# Mutational analysis of a minibinder against an Autographiviridae lysozyme

A phenylalanine on a loop of the Autographiviridae lysozyme is the most distinctive feature of the site studied here. The starting design, a helical minibinder of 63 residues, gathered several hydrophobic side chains around its ring. All structures were modelled rather than measured, so every effect on binding is a prediction.

Target sequence: MDNNYRARTDFIVVHSTKTKSNQDLNAKDITLLHRKEGFFHNAFHFIIKRDGTIEEGRPEDMSGAILPINQPLITNQNSIAIALVGGLADDGKSLDTNFTYLQYASLRELVKRLKKKYKVEVVGCRNAINSKSCMSFDVLSIVD

Starting binder sequence: QSLIERARRILQKNYMYLAGYEIDIIIKMSKEEFLEYLEKEGFSPEQIERWMKIYEILKRAAA

Structure prediction before any mutation:
């Protein structure tokens, strides 16, 4: 298998890091957390910090790793993963759309740039993975 | 083929997926090089033990 590159790019999946609003993480921090979870590298292609800074995780043109292996439509081999730092309420248990407008602005700009390069549909984590562990929020209202 | 299936079971048990480029990075290294890589990258002893088992499976499947 000589699949060093992602087979195709049909989707952008927007995730959260599921961290509190007072926790800002960079790509290196997320790499370390993902290694504790059993990943070899950062499982996200892009990370948007709370101040709107965009950092790269795994190389943009390589396959992802964050999605389960038996996905029927949206897979690690056809999608780019963008993570917004945040998404956990102050109680440390509930999901919360506590992202900043700097993050939303950066998400819009990043999606616009990627759509110039790829013919993609943008979806949220819940739409890609039918799991309650994913935040349900209207990502299209943000990036359209 | 059965070795590849065993490797996939181990990866699924750890809720992770290896991309082709990650597999390529891993199998290009000798056992000693991979161990040094894991230590330099800050993997814990428990993580190193797990990844050295995965390394053995991938190397055997690649032969």
């Amino acid at each position: 298998m000589d699949n060093n590159y992602r087979a195709r790019t049909d989707f952008i999946v927007v995730h959260s890091t599921k961290t509190k609003s007072n926790q800002d993480l960079n790509a290196k921090d997320i790499t370390l957390l993902h290694r504790k979870e059993g990943f070899f590298h950062n499982a996200f292609h892009f990370i948007i910090k709370r101040d709107g800074t965009i950092e790269e995780g795994r190389p943009e043109d390589m396959s992802g790793a964050i999605l389960p292996i038996n996905q029927p439509l949206i897979t690690n081999q056809n999608s780019i993963a963008i993570a917004l730092v945040g998404g956990l309420a102050d109680d440390g248990k509930s999901l919360d759309t506590n992202f900043t407008y700097l993050q939303y602005a950066s998400l819009r700009e990043l999606v616009k740039r990627l759509k110039k390069k790829y013919k993609v549909e943008v979806v949220g984590c819940r739409n890609a993975i039918n799991s309650k562990s994913c935040m349900s929020f209207d990502v299209l209202s943000i990036v359209d | 083929q059965s070795l590849i299936e065993r490797a996939r079971r181990i990866l699924q048990k750890n809720y992770m997926y290896l991309a082709g480029y990650e597999i390529d990075i891993i199998i290009k290294m000798s056992k000693e090089e991979f161990l040094e890589y894991l230590e330099k990258e800050g993997f814990s002893p428990e993580q190193i033990e797990r990844w050295m088992k995965i390394y053995e499976i991938l190397k055997r499947a690649a032969a």

Binder residues L18, I26, F34, Y37 and W51 surrounded this phenylalanine, target F40. Nearby, binder E22 and E41 formed salt bridges with target R58 and R35, respectively. Each step modified the running best and was compared with it.

## 1. Position 14

Mutating N to V at position 14 was predicted to be severely damaging. In the binder's first helix, N14 had only grazed target E37, and valine made no lasting contact. Binder Y17 gained contact with target F39 but lost A65 and its hydrogen bond to Q77. Valine, branched close to the backbone, may have disturbed the adjoining loop. The starting design remained the running best.

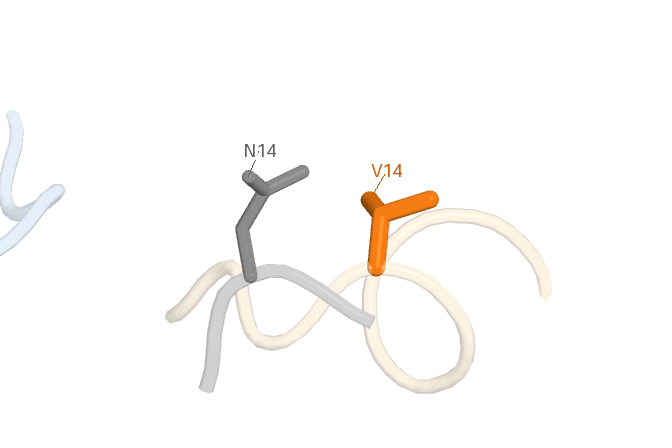
N to V at position 14, with the old binder laid onto the new pose and no target residue near enough to draw; close-ups show old side chains in gray, new ones in orange and target residues in blue. Dashes in these pictures mark polar contacts in a single prediction; the text follows the consensus of the predictions, so the two can differ.

## 2. Position 18

The mutation of L to R at position 18 was far inferior by the score and was discarded. From the binder loop, L18 had rested against target F40, whereas the arginine variant could not be placed reliably on the target. A charged group was probably ill suited to the hydrophobic cluster around that ring.

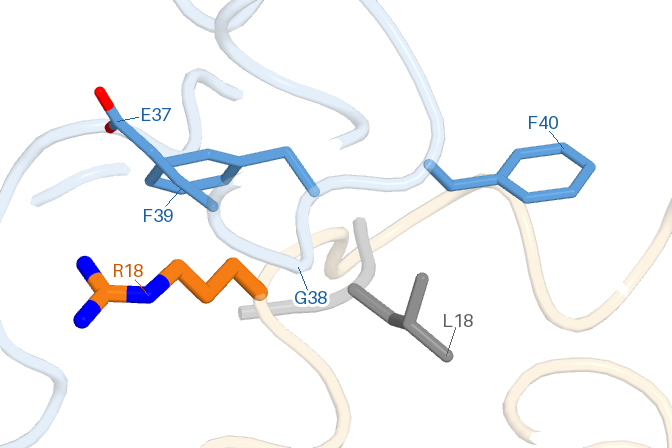
L to R at position 18, laid onto the earlier pose beside target E37, G38, F39 and F40.

## 3. Positions 4 and 25

Together, I to L at position 4 and I to Q at position 25 were predicted to improve binding. Position 4, in the first helix, had no persistent target contact with either side chain. In the second helix, I25 had merely brushed target F40 and H41, while Q25 hydrogen-bonded to H41. Giving the histidine a polar partner plausibly helped, although neither mutation was tested alone. Both entered the running best.

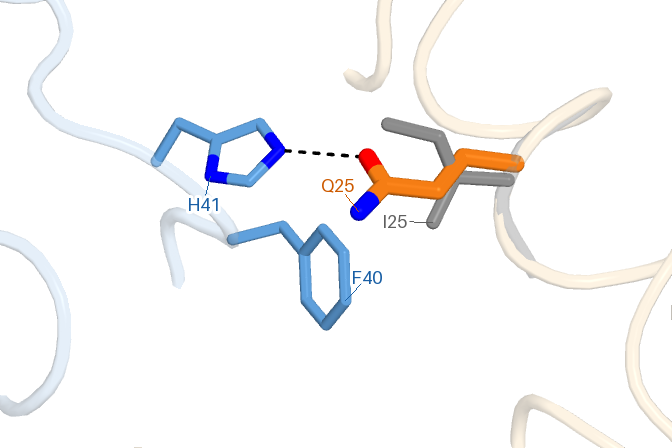
I to Q at position 25, with target F40 and H41.

## 4. Positions 17 and 26

Combining Y to H at position 17 with I to V at position 26 was predicted to impair binding greatly. The binder's loop residue Y17 had lain against target A65, I69 and N76 and hydrogen-bonded to Q77. Histidine instead met G38 and F39, forming a backbone hydrogen bond with G38. In the second helix, V26 still reached target F40, but neighbouring Q25 lost its bond to H41. The rearranged loop or the smaller side chain beside F40 could have been responsible, and neither mutation was kept.

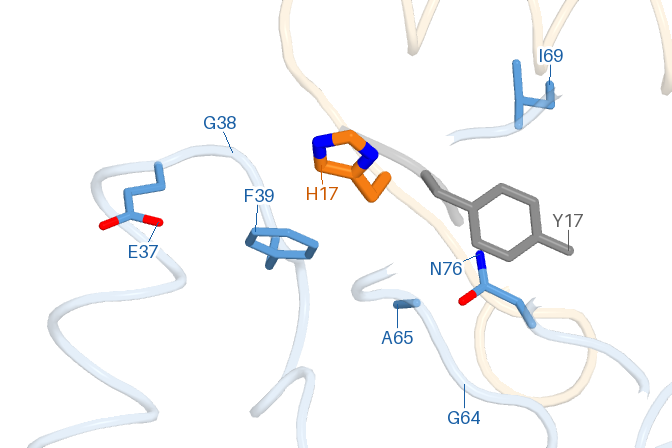
Y to H at position 17, with target residues including G38, F39, A65, I69 and N76.

## 5. Positions 17 and 50

A variant with Y to K at position 17 and R to E at position 50 was markedly inferior by the score. Like histidine, lysine gave up the tyrosine's contacts, lying against target F39 and hydrogen-bonding to the backbone of E37 and G38. Position 50, in the fourth helix, had no regular target partner before or after, though reversing its charge might have affected the binder's own fold. The two effects could not be separated, and the pair was dropped.

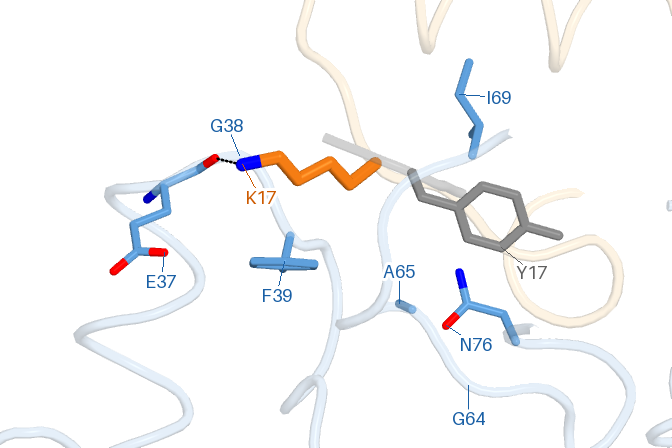
Y to K at position 17, with target residues including E37, G38, F39 and A65.

## 6. Positions 21 and 22

Introducing Y to L at position 21 and E to I at position 22 was predicted to be highly damaging. In the second helix, Y21 had touched target N4, H41, R58, P59 and M62 and hydrogen-bonded to R58. Binder E22 had supplied a salt bridge to R58 and a hydrogen bond to the H41 backbone. The variant had no dependable bound arrangement and was rejected. Two purely hydrocarbon side chains presumably left this polar patch without partners.

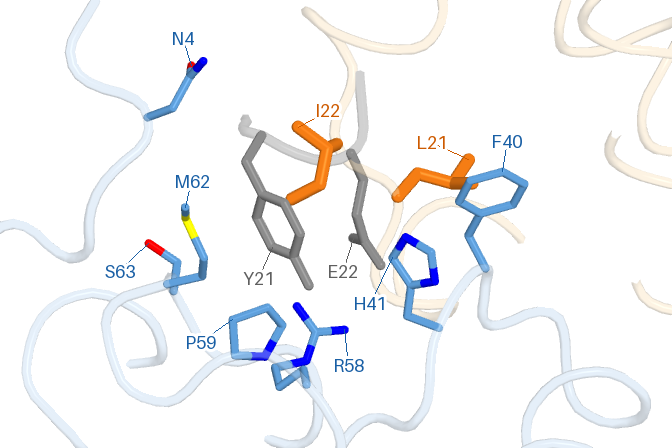
Y to L at position 21 and E to I at position 22, laid onto the earlier pose near target residues including H41, R58 and M62.

## 7. Position 8

Changing R to F at position 8 was predicted to impair binding, so arginine stayed. Neither residue at this first-helix position consistently reached the target. Binder M16 lost its contact with target G38, but the contacts offered little further explanation.

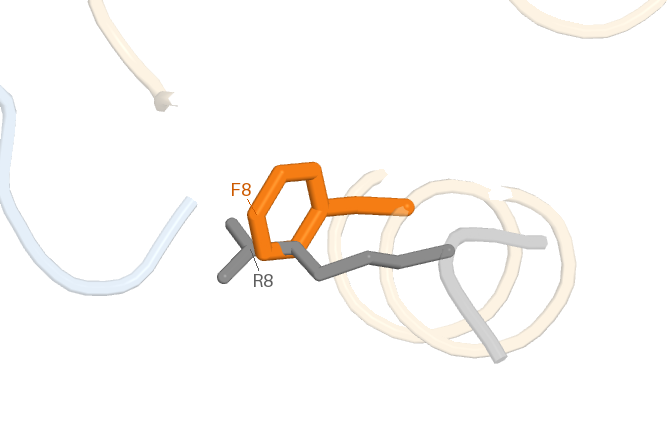
R to F at position 8, with no target residue close enough to draw.

## 8. Position 21

The mutation of Y to E at position 21 was predicted to be advantageous. The binder shifted, exchanging the tyrosine's contacts around target R58 for a network in which E21 hydrogen-bonded to the S63 side chain and the backbone of R6 and S63. The glutamate also lay against target Y5 and M62. Binder G20 gained a backbone hydrogen bond with target N4, and E22 gained one to H41. A carboxylate accepts several hydrogen bonds at once, which probably suited these loops. This variant became the running best.

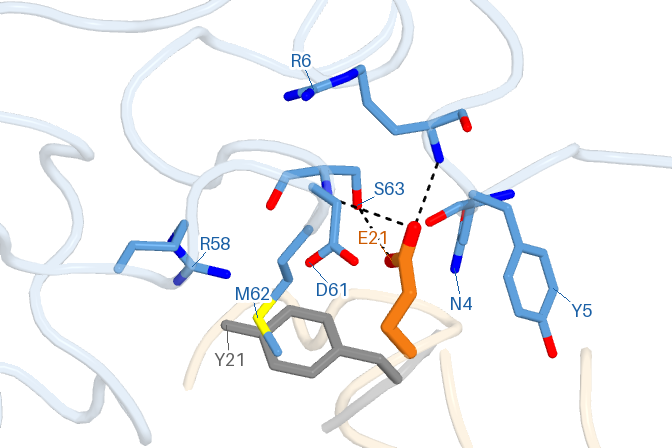
Y to E at position 21, with target residues including Y5, R6, R58, M62 and S63.

## 9. Position 20

Substituting G to P at position 20 was predicted to be tolerated, with essentially no change. At the start of the second helix, G20 had formed a backbone hydrogen bond with target N4. Proline, which has no backbone NH, instead nestled against N4 and Y5, perhaps compensating for the lost bond. Glycine was retained.

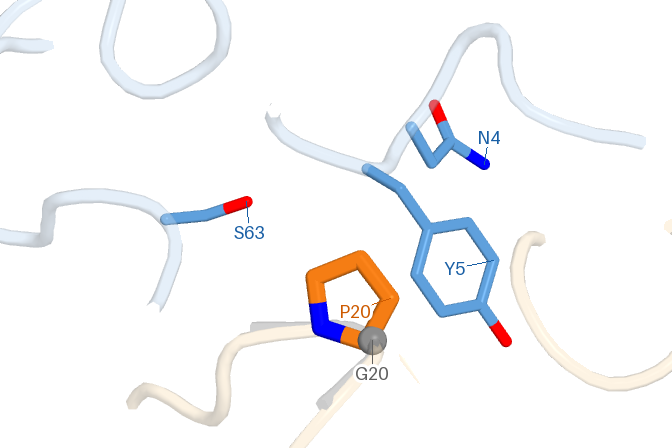
G to P at position 20, with target N4, Y5 and S63.

## 10. Position 15

With Y to G at position 15, the design was superior by the score and became the running best. The tyrosine, in the binder loop, had made no sustained target contact, and glycine only skimmed target E37 and G38. Such slight contact hardly explained the gain. Glycine's backbone freedom may have helped the loop settle.

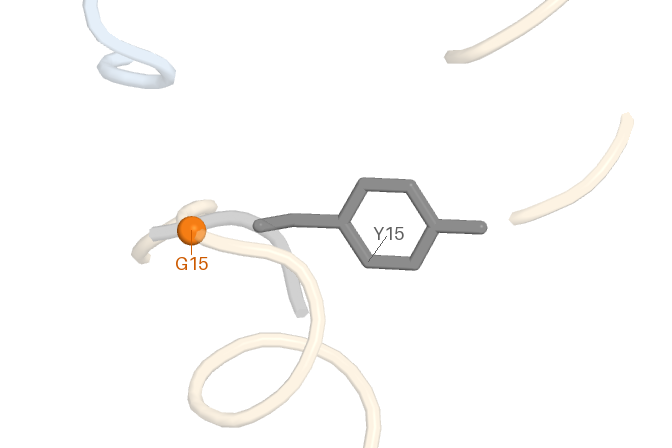
Y to G at position 15, with no target residue near enough to draw.

## 11. Position 22

Shortening E to D at position 22 was predicted to impair binding severely. Aspartate preserved the salt bridge to target R58 and a hydrogen bond to H41, but exchanged close packing with H41 and M62 for contact with F40. Binder L38 lost touch with F40, while binder R9 gained a salt bridge to target D2. Charge alone thus appeared insufficient, and the shorter side chain may have strained the fit. Glutamate stayed.

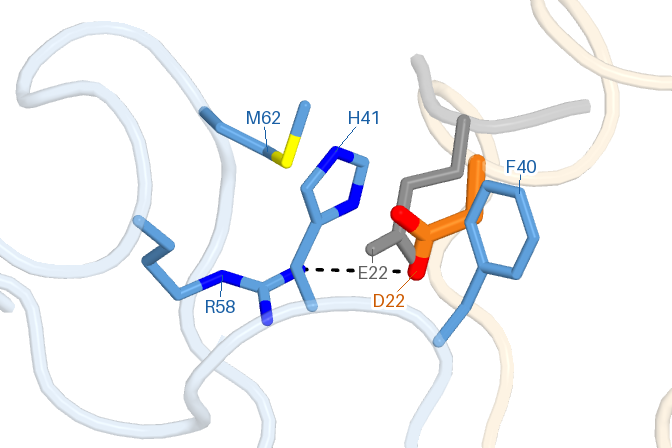
E to D at position 22, with target F40, H41, R58 and M62.

## 12. Positions 24 and 43

Pairing D to E at position 24 with F to L at position 43 gave a far inferior design by the score. In the second helix, E24 kept the aspartate's packing and hydrogen bond with target Y5. In the binder's later loop, F43 had touched both target R35 and F40, whereas leucine reached only R35. Binder L38 also lost F40. A thinner enclosure around that ring was a plausible cause, though the longer acid could have contributed. Neither mutation was carried forward.

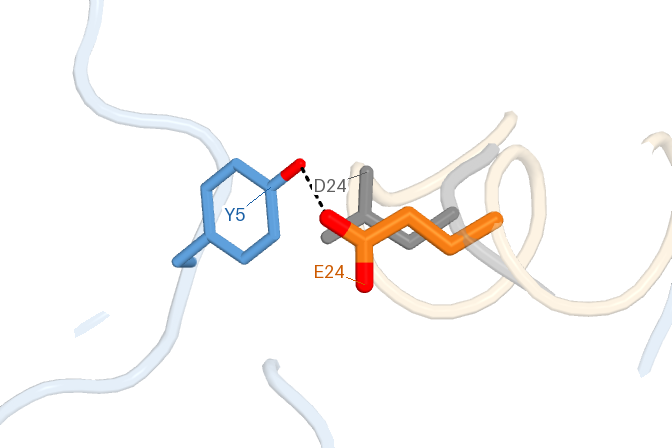
D to E at position 24, with target Y5.

## 13. Positions 21 and 24

The combination of E to D at position 21 and D to N at position 24 was predicted to be strongly damaging. Binder D21 retained a hydrogen bond to the target S63 backbone but lost those to the S63 side chain and R6 backbone. Binder N24 scarcely reached target Y5, and G20 lost its bond to N4. Reduced reach at 21, lost charge at 24, or both may have loosened the network. The running best was unchanged.

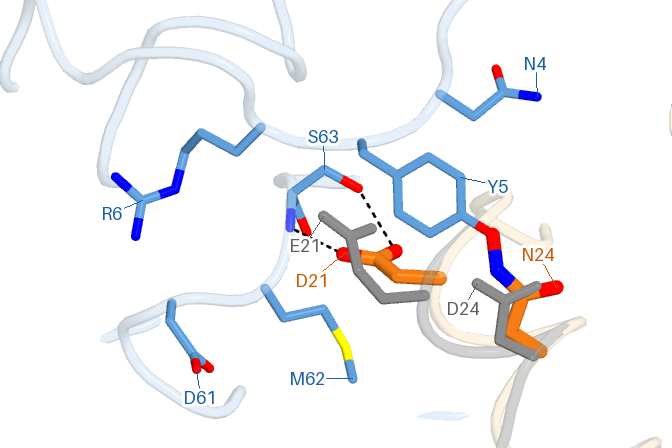
E to D at position 21 and D to N at position 24, with target residues including N4, Y5, R6 and S63.

## 14. Position 12

Mutating Q to F at position 12 was predicted to impair binding greatly. In the first helix, Q12 had been in marginal contact with target I69. The variant bound in a different orientation, with F12 against target N4, Y5 and M62 and its backbone hydrogen-bonded to N4. The ring may have competed for the patch occupied by the second helix. The mutation was discarded.

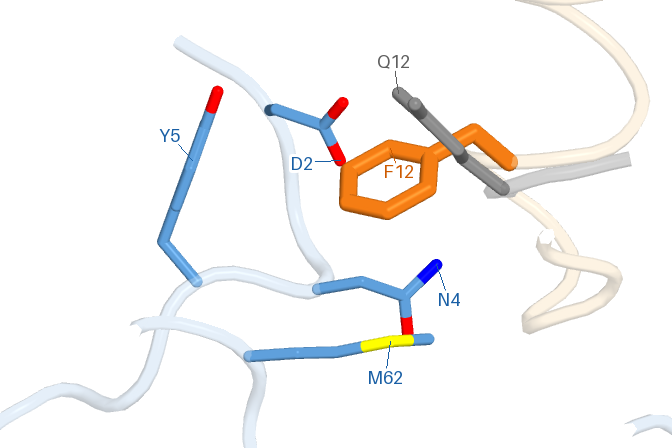
Q to F at position 12, with the old binder laid onto the new pose near target D2, N4, Y5 and M62.

## 15. Position 17

On its own, Y to K at position 17 was predicted to be tolerated, leaving binding about level. By now, binder Y17 already touched target F39 and shared a backbone hydrogen bond with G38. Lysine kept both, while losing contact with A65 and a bond to the G64 backbone, and the salt bridge from binder E41 to target R35 also disappeared. The penalty in step 5 might therefore have reflected position 50 or the earlier binding arrangement. Tyrosine was retained.

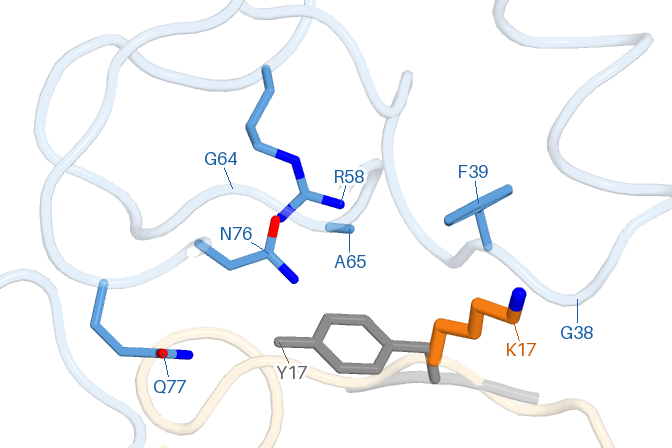
Y to K at position 17, with target residues including G38, F39, G64 and A65.

## 16. Position 19

Enlarging A to I at position 19 was inferior by the score and was not adopted. From the binder loop, alanine had lightly touched target N4, R58 and S63. Isoleucine pressed against M62 and S63, while binder Y17 gained contact with target G38 and lost A65. The added bulk may have displaced the loop.

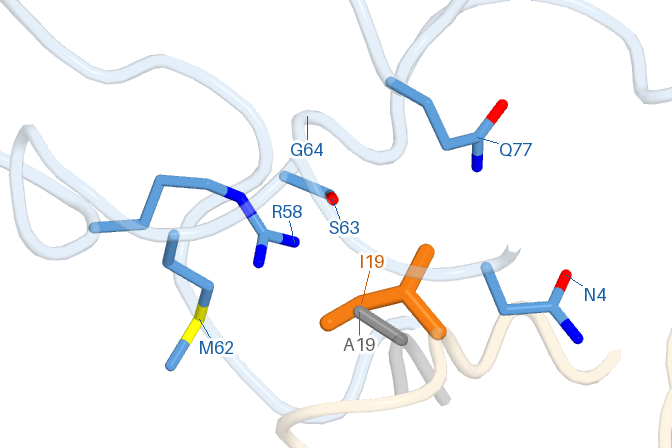
A to I at position 19, with target residues including N4, R58, M62 and S63.

## The resulting design

The best design overall arose in step 10. It carried I to L at position 4, Y to G at position 15, Y to E at position 21 and I to Q at position 25. It was far superior to the start by the score, and its interface was predicted with confidence.

Final binder sequence: QSLLERARRILQKNGMYLAGEEIDQIIKMSKEEFLEYLEKEGFSPEQIERWMKIYEILKRAAA

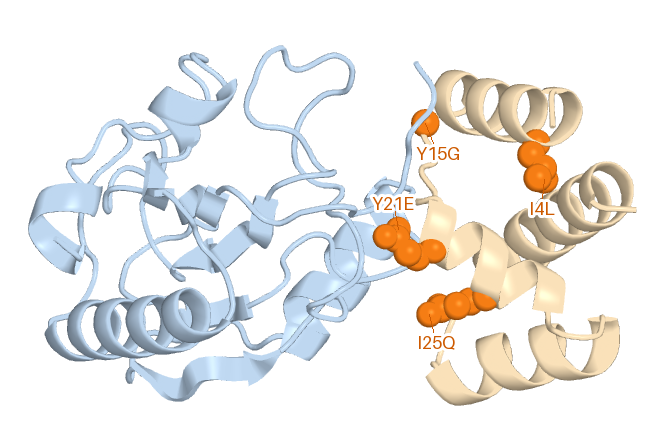
The final complex, with the target in pale blue, the binder in pale orange and side chains that differ from the start as orange spheres.

## What the target wants from a binder

The predictions favored a hydrophobic enclosure for target F40, formed by binder L18, I26, F34, Y37, L38, F43 and W51. Arginine at 18 was strongly disfavored, as were smaller residues at 26 and 43, although those two were tested only alongside other mutations.

On the polar side, the models preferred acids of the appropriate length: E21 for target R6 and S63, E22 for H41 and R58, and D24 for Y5. Variants that shortened either glutamate or made both hydrophobic fared much worse. Binder E41 paired with target R35, although that bridge was lost in one tolerated variant.

In and beside the binder loop, the predictions favored glycine at 15 and alanine at 19, and allowed glycine or proline at 20. Position 17, anchored through its backbone to target G38, accepted tyrosine or lysine in the final design. They argued against phenylalanine at 8 or 12 and valine at 14, positions where little direct contact did not mean freedom to mutate.